Designing a minibinder for an aromatic patch on imidazole glycerol-phosphate synthase

A tryptophan sits beside two phenylalanines on one strand of imidazole glycerol-phosphate synthase from Candidatus Nasuia deltocephalinicola. This aromatic stretch, with its neighboring loops and helices, is the site for a 64-residue helical minibinder. The structures and binding effects described here may be plausible, but all are computed rather than measured.

Target sequence: MNFKRIIACLDFFNGRIIKGIKFNNLIDIGDPLDVAEYYNDNGADELVILDVSASIENKSQTLSFINKICSKITVPLTVGGGVKSLEDFKNLFNSGADKISINSHIINKPEFIKKIKFFYGSQCIIAALDIKRIFIDKNFIFWKIYKKSGKTDTKYNLFDLILKFSDLGVGEFLITSIDRDGTKLGFDKELLEKISNISNLNIIASGGGGGLNSILEVLKIKNINSLLLASIIHNKFYTISHIKAFLLNSGINVKF

Starting binder: SDEEYVKEVIKKLLRYFKKEGEFEELYDEDAQKSQVSYLKRLMPFDNVDFTKLFKELFEEVKKE

Predicted starting complex, target first:
């Protein structure tokens, strides 16, 4: 019997945990060690740290914080952001990350997945895809894969990448609905259903940040066994314990 | 008809790519094949020749 997992997302920037708001400056959430320890002690099943820093020198700072965080938590840690080489992967893994999230680099060079799988196995590889819903017609929705540049890459489609990354040996998918991120619209249930129908790998759903009912509906979808949450838990609108109590009362198997 | 619906969707999609500055990527034959494959999965009309329609409408929108 598999437990569904609630994962806290910590966006790391310049030694702080931050939260982005549309049209606004970034909001400082707190010290990375304090925030990680709080979620570790308050019901998170895993943590994800996404490094949004742009500085070359920040790699050493990030590795130091990862190592310190790992000494203070007991839950699995995923780290992502800017992974472009086997050396980048190795440094994160050796600093204590249990899983590594990779976005743009594997879209551009999918063979990198095979290289990691050979040395480290599939279980530590999370393929991260940022997806935008485009309304082409009132009866037709088109999902585009988003790159850091803001332009979509027309050479690859979503379903082909899901199948390709599965074949190359990723362990899980992190699917972020960027058109819903920072909104109250809830998760993109239709997108998640379509992906779950073509892959048996675990899907970590992200983006939307809706209420308890949206969370419940998404966890009922096949292969959606994990949620990545940010704003609604950082703002204390819901605690993870509150979310888990609701899920248990609704028949979802979570580790309390 | 299914073919007329597919034509409408493809034309709107191509114009969207043109408006967003992404149309030039479709000069790559592999990019066109990828988009055709994706459209077939989203609109599984077995009686429609997506490849033919996409190529025809691509040339039409290219001239706009």
């Amino acid at each position: 019997m598999n437990f569904k997992r609630i994962i806290a997302c910590l966006d790391f920037f310049n030694g702080r945990i931050i939260k982005g708001i549309k049209f606004n400056n970034l909001i400082d959430i707190g010290d990375p060690l304090d925030v990680a320890e709080y979620y570790n002690d308050n019901g998170a099943d895993e943590l994800v740290i996404l490094d949004v820093s742009a500085s070359i020198e920040n790699k050493s700072q990030t590795l130091s914080f990862i190592n310190k965080i790992c000494s203070k938590i007991t839950v699995p840690l995923t780290v992502g952001g800017g992974v472009k080489s086997l050396e980048d992967f190795k440094n994160l893994f050796n600093s204590g990350a249990d899983k590594i999230s990779i976005n743009s680099h594997i879209i551009n060079k999918p063979e990198f997945i095979k290289k990691i799988k050979f040395f480290y196995g599939s279980q530590c590889i999370i393929a991260a895809l940022d997806i935008k819903r485009i309304f082409i017609d009132k009866n037709f929705i088109f999902w585009k894969i988003y790159k850091k540049s803001g332009k979509t890459d027309t050479k690859y489609n979503l379903f082909d990448l899901i199948l390709k990354f599965s074949d190359l040996g990723v362990g899980e998918f992190l699917i972020t609905s960027i058109d819903r991120d920072g909104t109250k619209l809830g998760f993109d249930k239709e997108l998640l259903e379509k992906i779950s129908n073509i892959s048996n790998l675990n899907i970590i759903a992200s983006g939307g940040g809706g209420g308890l009912n949206s969370i419940l509906e998404v966890l009922k979808i096949k292969n959606i066994n994990s949620l990545l949450l940010a704003s609604i838990i950082h703002n204390k609108f819901y605690t993870i314990s509150h979310i888990k109590a609701f899920l248990l009362n609704s028949g979802i198997n979570v580790k309390f | 008809s299914d073919e007329e619906y597919v034509k409408e969707v493809i034309k709107k999609l191509l114009r969207y790519f043109k408006k967003e500055g992404e149309f030039e990527e479709l000069y790559d034959e592999d990019a066109q094949k990828s988009q055709v494959s994706y459209l077939k999965r989203l609109m599984p009309f077995d009686n429609v020749d997506f490849t033919k329609l996409f190529k025809e409408l691509f040339e039409e929108v290219k001239k706009e």

Each step makes substitutions in the binder and compares the result with the parent sequence, the best design up to that point.

1. Problem: What does Glu22Ile/Ser37Glu do? Solution: It is predicted to diminish binding sharply. In the parent sequence, Glu22 on helix 2 forms a salt bridge with target Lys144 and a hydrogen bond to target Thr152, and isoleucine can make neither. Ser37 on helix 3 lies near target Asp160, which could repel a glutamate. The variant cannot be placed reliably, so both explanations are inferences.

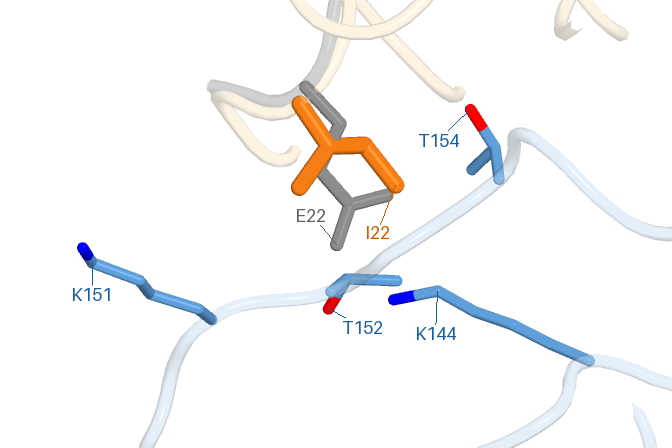
Glu22Ile near target Lys144 and Thr152, with the old side chain gray, the new one orange and target residues blue. Only one of the repeated predictions is pictured each time, with dashes for its possible hydrogen bonds; some don't hold up in repeat predictions, and the text doesn't count them.

2. Problem: How does Lys12Arg/Glu22Arg fare? Solution: Predicted binding is greatly reduced, and the binder's position becomes uncertain. Lys12 on helix 1 rests on target Ile136 and pairs with target Asp137, roles arginine could in principle keep. The charge reversal at 22 is the likelier culprit, since it would set a positive group against target Lys144.

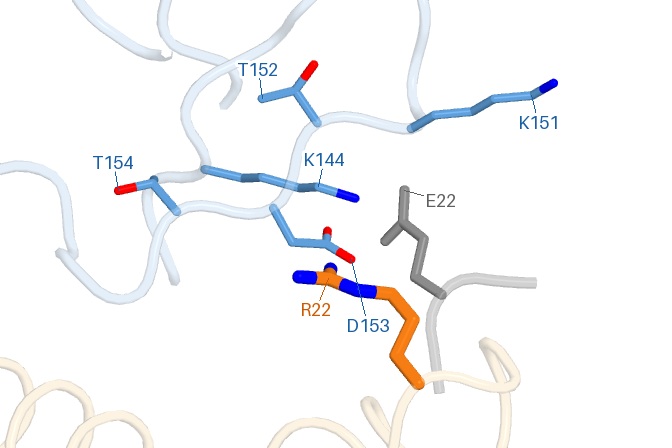
Glu22Arg with target Lys144, Lys151 and Thr152.

3. Problem: What about Leu13Met/Glu22Arg? Solution: This too is a far poorer predicted binder, with no dependable model of the complex. Leu13 on helix 1 lies against target Ile136 and Phe142, and methionine preserves its nonpolar character. Every variant lacking Glu22 fares badly, suggesting that the acid matters, although it is never replaced alone.

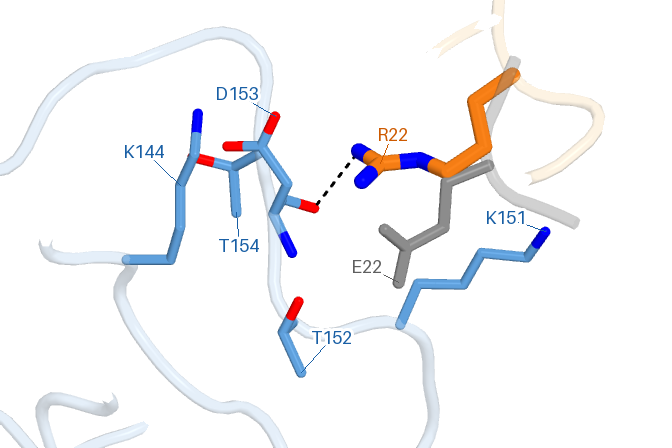
Glu22Arg beside target Lys144, Thr152 and Asp153.

4. Problem: What follows from Ala31Val/Tyr38Leu? Solution: The pair is predicted to be deleterious. Both sit on helix 3, where Ala31 only grazes the target. Tyr38 nestles among target Phe142, Trp143, Asn157, Leu158 and Phe159 and hydrogen-bonds to the Trp143 backbone. Leucine has neither the ring nor the hydroxyl, which may explain why no clear binding mode emerges.

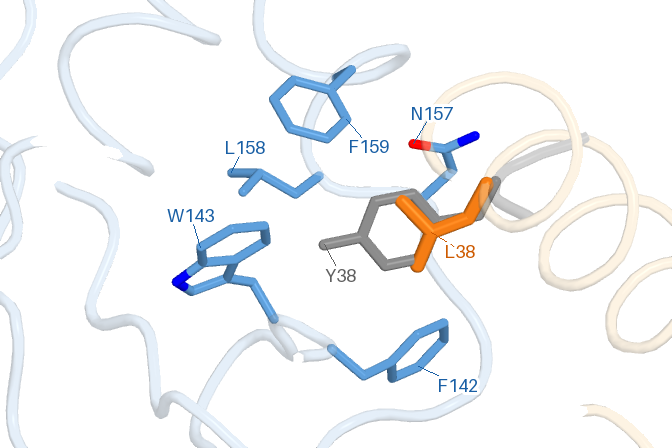
Tyr38Leu among target Phe142, Trp143, Asn157 and Phe159.

5. Problem: How does the design respond to Val9Met/Ser34Tyr? Solution: The modelled interface deteriorates. Ser34 on helix 3 hydrogen-bonds to the backbone of target Lys155 and Asn157. Tyrosine leans on target Lys155 and Tyr156 but keeps only the bond from its own backbone, so this loop may prefer a small hydroxyl side chain. On helix 1, Met9 retains target Phe140 and reaches Asp137, while binder Lys12 loses its packing on target Ile136.

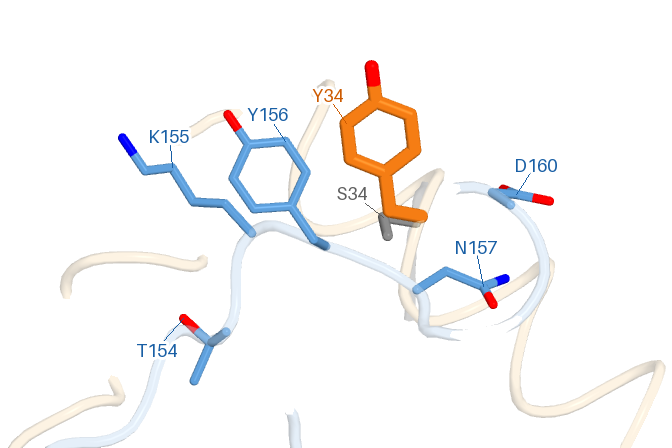
Ser34Tyr beside target Lys155, Tyr156 and Asn157.

6. Problem: What is the effect of Leu26Pro/Ser34Glu? Solution: Predicted binding is reduced, and the complex is too uncertain to inspect. Leu26 scarcely meets the target, but proline could distort helix 2. Glutamate at 34 is probably too long to reproduce serine's backbone bonds, and it brings negative charge near target Asp160.

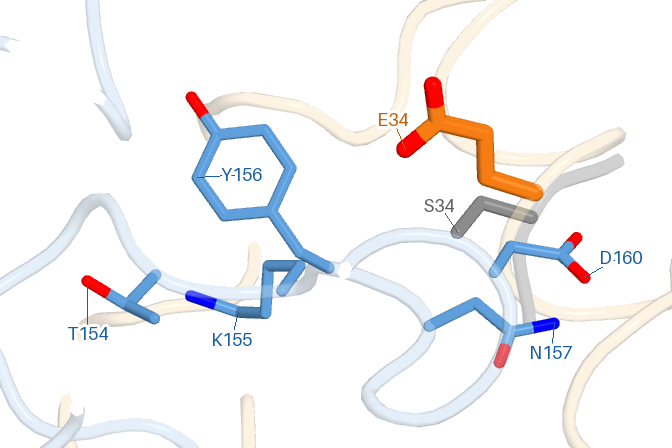
Ser34Glu near target Lys155, Asn157 and Asp160.

7. Problem: Does Tyr16Met/Ala31Thr make a difference? Solution: It is predicted to be neutral, so the parent sequence stays. Methionine on helix 1 covers target Ile134 and Ile136 as tyrosine does, but gives up the hydrogen bond to target Lys144. A new salt bridge from binder Glu20 to that lysine may compensate, as may Thr31 settling against target Thr154 and Lys155.

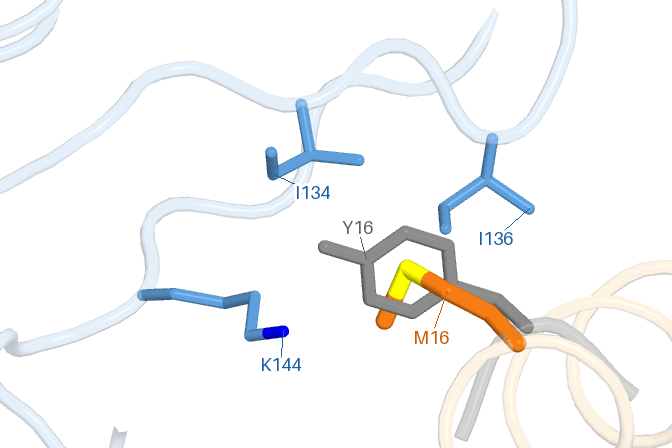
Tyr16Met with target Ile134, Ile136 and Lys144.

8. Problem: Where does Tyr5Phe/Gln35Glu lead? Solution: It gives a poorer predicted binder with no trustworthy placement. Tyr5 on helix 1 has only glancing contact, whereas Gln35 on helix 3 hydrogen-bonds to the backbone of target Thr154. Glutamate cannot donate such a bond and may be costly to bury near target Phe142, though either substitution could be responsible.

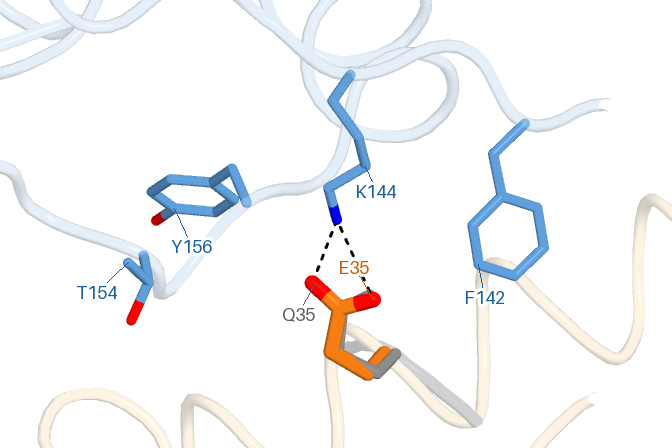
Gln35Glu near target Phe142 and Thr154.

9. Problem: What happens with Leu13Val/Leu42Tyr? Solution: Predicted binding is essentially unchanged, and neither substitution is kept. Leu42 on helix 3 touches target Phe140, Trp143 and Phe159. Tyrosine leaves Phe159 but adds Ile141 and Lys194, with a hydrogen bond to the Ile141 backbone. Meanwhile, the shorter Val13 trades target Phe142 for Phe140, and binder Tyr16 loses its bond to target Lys144. Gains and losses may cancel.

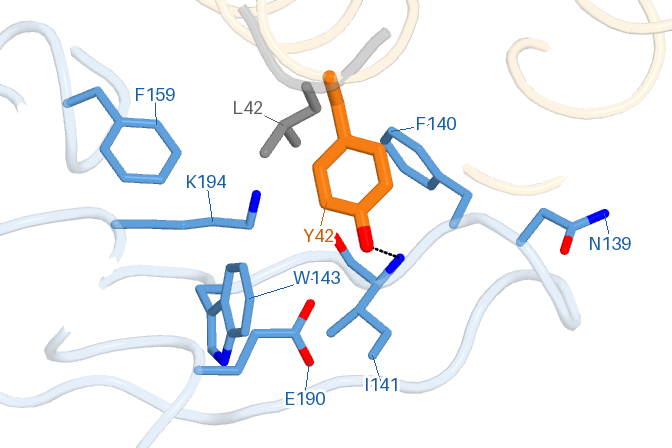
Leu42Tyr with target Phe140, Ile141, Trp143 and Lys194.

10. Problem: How does Phe17Trp/Arg41Ile compare? Solution: It is predicted to diminish binding. Trp17 on helix 1 still meets target Phe142, and Ile41 on helix 3 still meets target Phe159, so neither finds a new partner. Binder Ser34 gains hydrogen bonds, but Leu13, Tyr16 and Glu25 lose contacts. Perhaps the larger ring nudges its neighbors out of place.

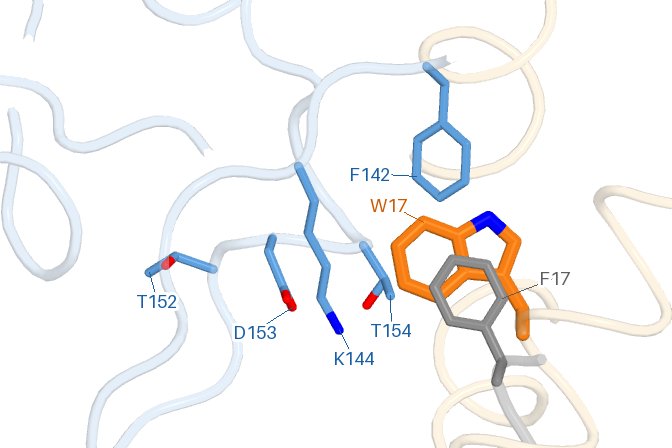
Phe17Trp beside target Phe142 and Lys144.

11. Problem: What comes of Asp30Glu/Leu42Tyr? Solution: The pair is predicted to boost binding greatly and becomes the parent sequence. Tyr42 makes the contacts seen in step 9 and also hydrogen-bonds to target Glu190, suiting a spot with both aromatic and polar partners. Binder Tyr5 gains a bond to target Asp137. Glu30 on helix 3, like the aspartate before it, just brushes target Lys155. The contacts point to Tyr42, but step 9 shows that it does not guarantee a gain.

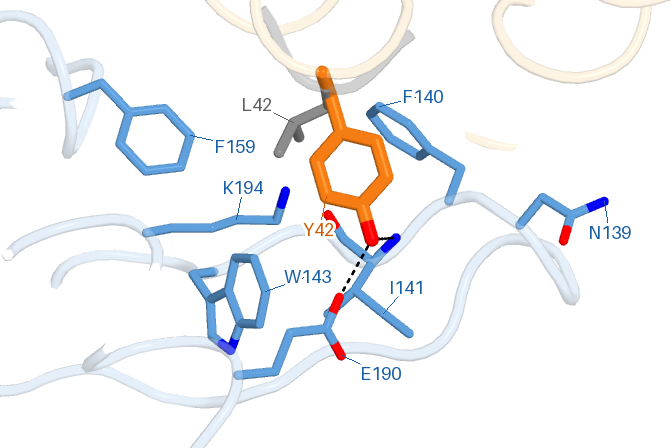
Leu42Tyr with target Ile141, Trp143, Glu190 and Lys194.

12. Problem: How does the new parent sequence take Gln35Met/Arg41Phe? Solution: The modelled interface improves, and both substitutions are carried forward. Phe41 keeps arginine's contact with target Phe159 and extends to Lys194 and Ile198. A ring plausibly suits this largely nonpolar surface, and it removes a positive charge near the lysine. Met35 stays against target Phe142 while giving up the bond to the Thr154 backbone, so that bond appears dispensable. Their separate contributions are unknown.

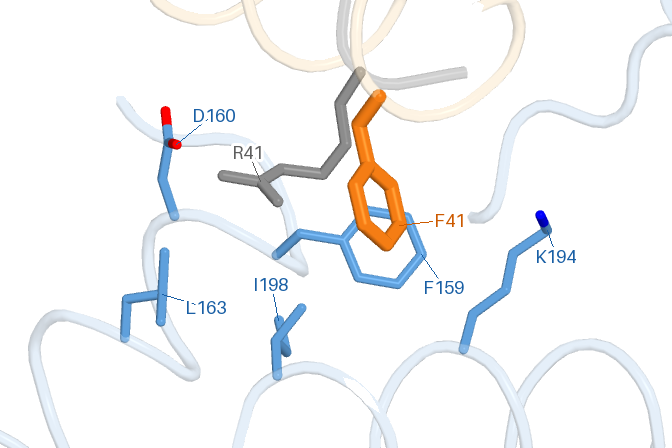
Arg41Phe with target Phe159, Lys194 and Ile198.

13. Problem: What does Tyr5Arg/Glu25Ile change? Solution: Predicted binding stays about level, and the parent sequence stands. Tyr5 packs against and hydrogen-bonds to target Asp137, whereas arginine finds no lasting partner despite its complementary charge. On helix 2, Ile25 turns a slight touch on target Thr152 into packing, possibly offsetting the loss.

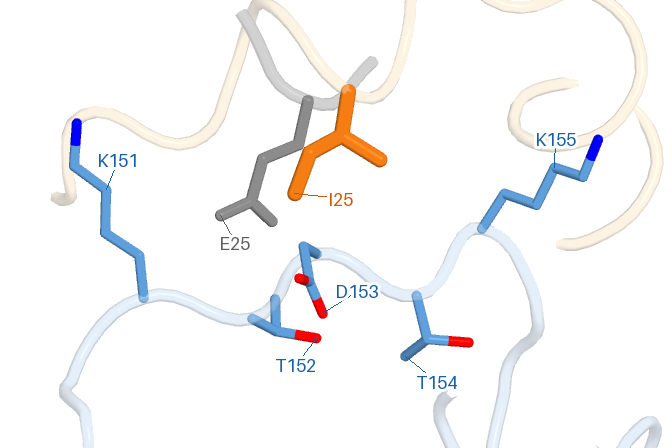
Glu25Ile near target Thr152 and Thr154.

14. Problem: And Tyr5Arg/Val9Ile? Solution: This pair is predicted to be neutral and is set aside. Arg5 again forms no salt bridge, merely skimming target Asn139. The slightly larger Ile9 keeps target Phe140 and adds Asp137. This end of helix 1 seems fairly tolerant.

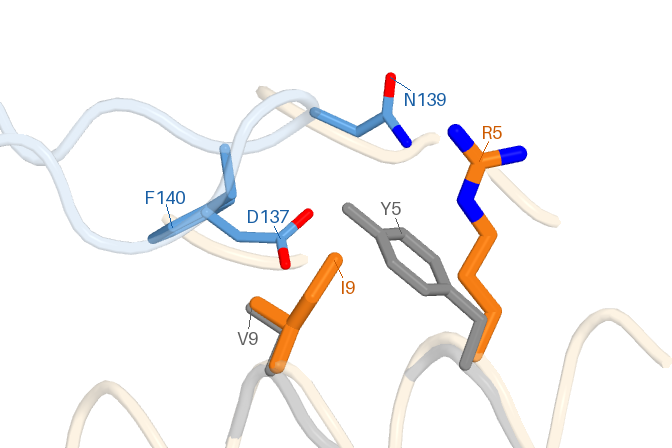
Val9Ile and Tyr5Arg with target Asp137, Asn139 and Phe140.

15. Problem: What results from Gly21Asp/Tyr38Ile? Solution: The variant is a much poorer predicted binder. Position 21, in a loop, makes no persistent target contact with either residue, though losing glycine could strain the turn. Ile38 retains target Phe140, Phe142 and Asn157 but loses Phe159 and tyrosine's hydrogen bonds to the Ile141 and Trp143 backbone. Binder Ser34 also loses bonds to target Asn157. Together with step 4, this suggests that an aliphatic side chain cannot replace Tyr38.

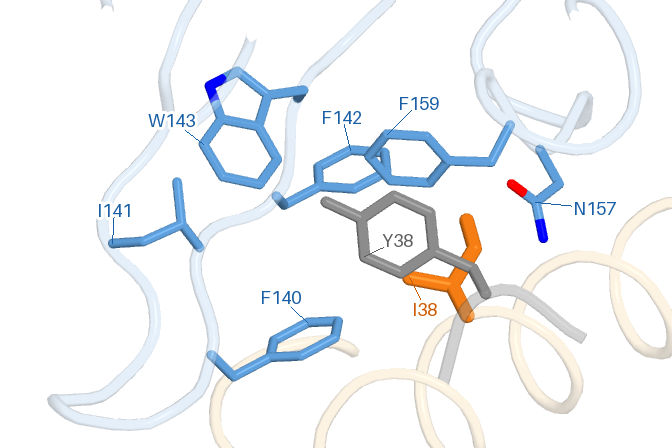
Tyr38Ile among target Ile141, Phe142, Trp143 and Phe159.

16. Problem: How does Val9Ile/Tyr42Met turn out? Solution: Predicted binding is about the same, so the parent sequence remains. Met42 keeps target Phe140, Trp143 and Lys194 but drops the hydrogen bonds to Ile141 and Glu190. Ile9 again adds target Asp137, while binder Tyr5 loses it. In this background, packing at 42 may matter more than the hydroxyl.

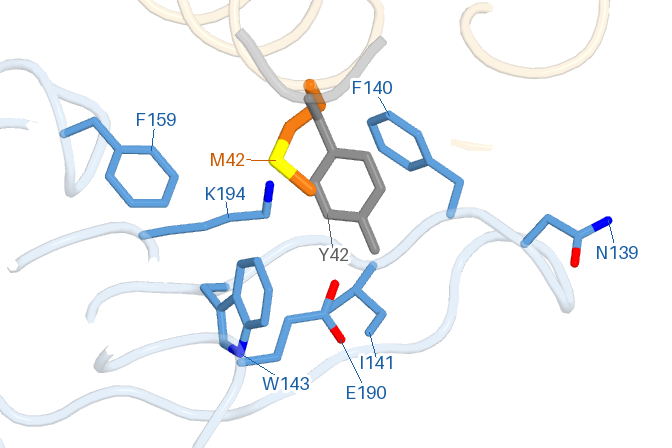
Tyr42Met with target Phe140, Trp143, Glu190 and Lys194.

The best design is the one from step 12, carrying Asp30Glu/Gln35Met/Arg41Phe/Leu42Tyr. It is a far better predicted binder than the starting design, and its interface is modelled with confidence.

Final binder: SDEEYVKEVIKKLLRYFKKEGEFEELYDEEAQKSMVSYLKFYMPFDNVDFTKLFKELFEEVKKE

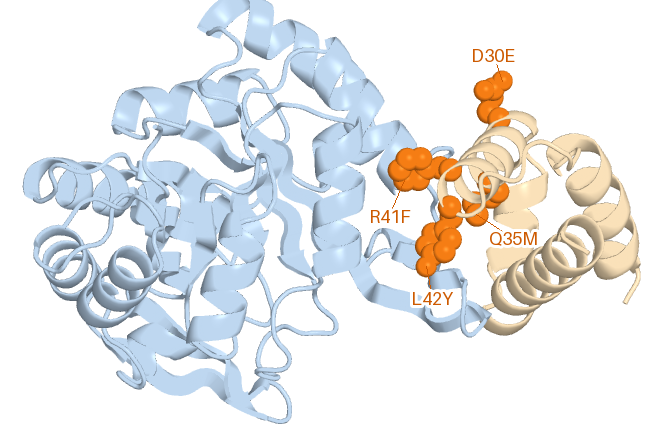
The final complex, with the target pale blue, the binder pale orange and side chains that differ from the start as orange spheres.

What does this target want? Because substitutions come in pairs, each preference is an inference. The predictions favor a binder whose helix 3 covers the aromatic patch: tyrosine at 38 to combine packing with backbone hydrogen bonds, phenylalanine at 41 toward target Phe159 and Ile198, and tyrosine or methionine at 42 against target Trp143. Methionine at 35 fits beside target Phe142. Helix 1 supplies nonpolar surface at 9, 13, 16 and 17 for target Ile134, Ile136, Phe140 and Phe142.

Around that core, the predictions favor keeping Ser34 against the loop holding target Asn157, and Glu22 opposite target Lys144. They disfavor variants with leucine or isoleucine at 38, long or bulky side chains at 34, or arginine or isoleucine at 22. With less evidence, they also argue against glutamate at 35 or 37, tryptophan at 17 and proline in helix 2.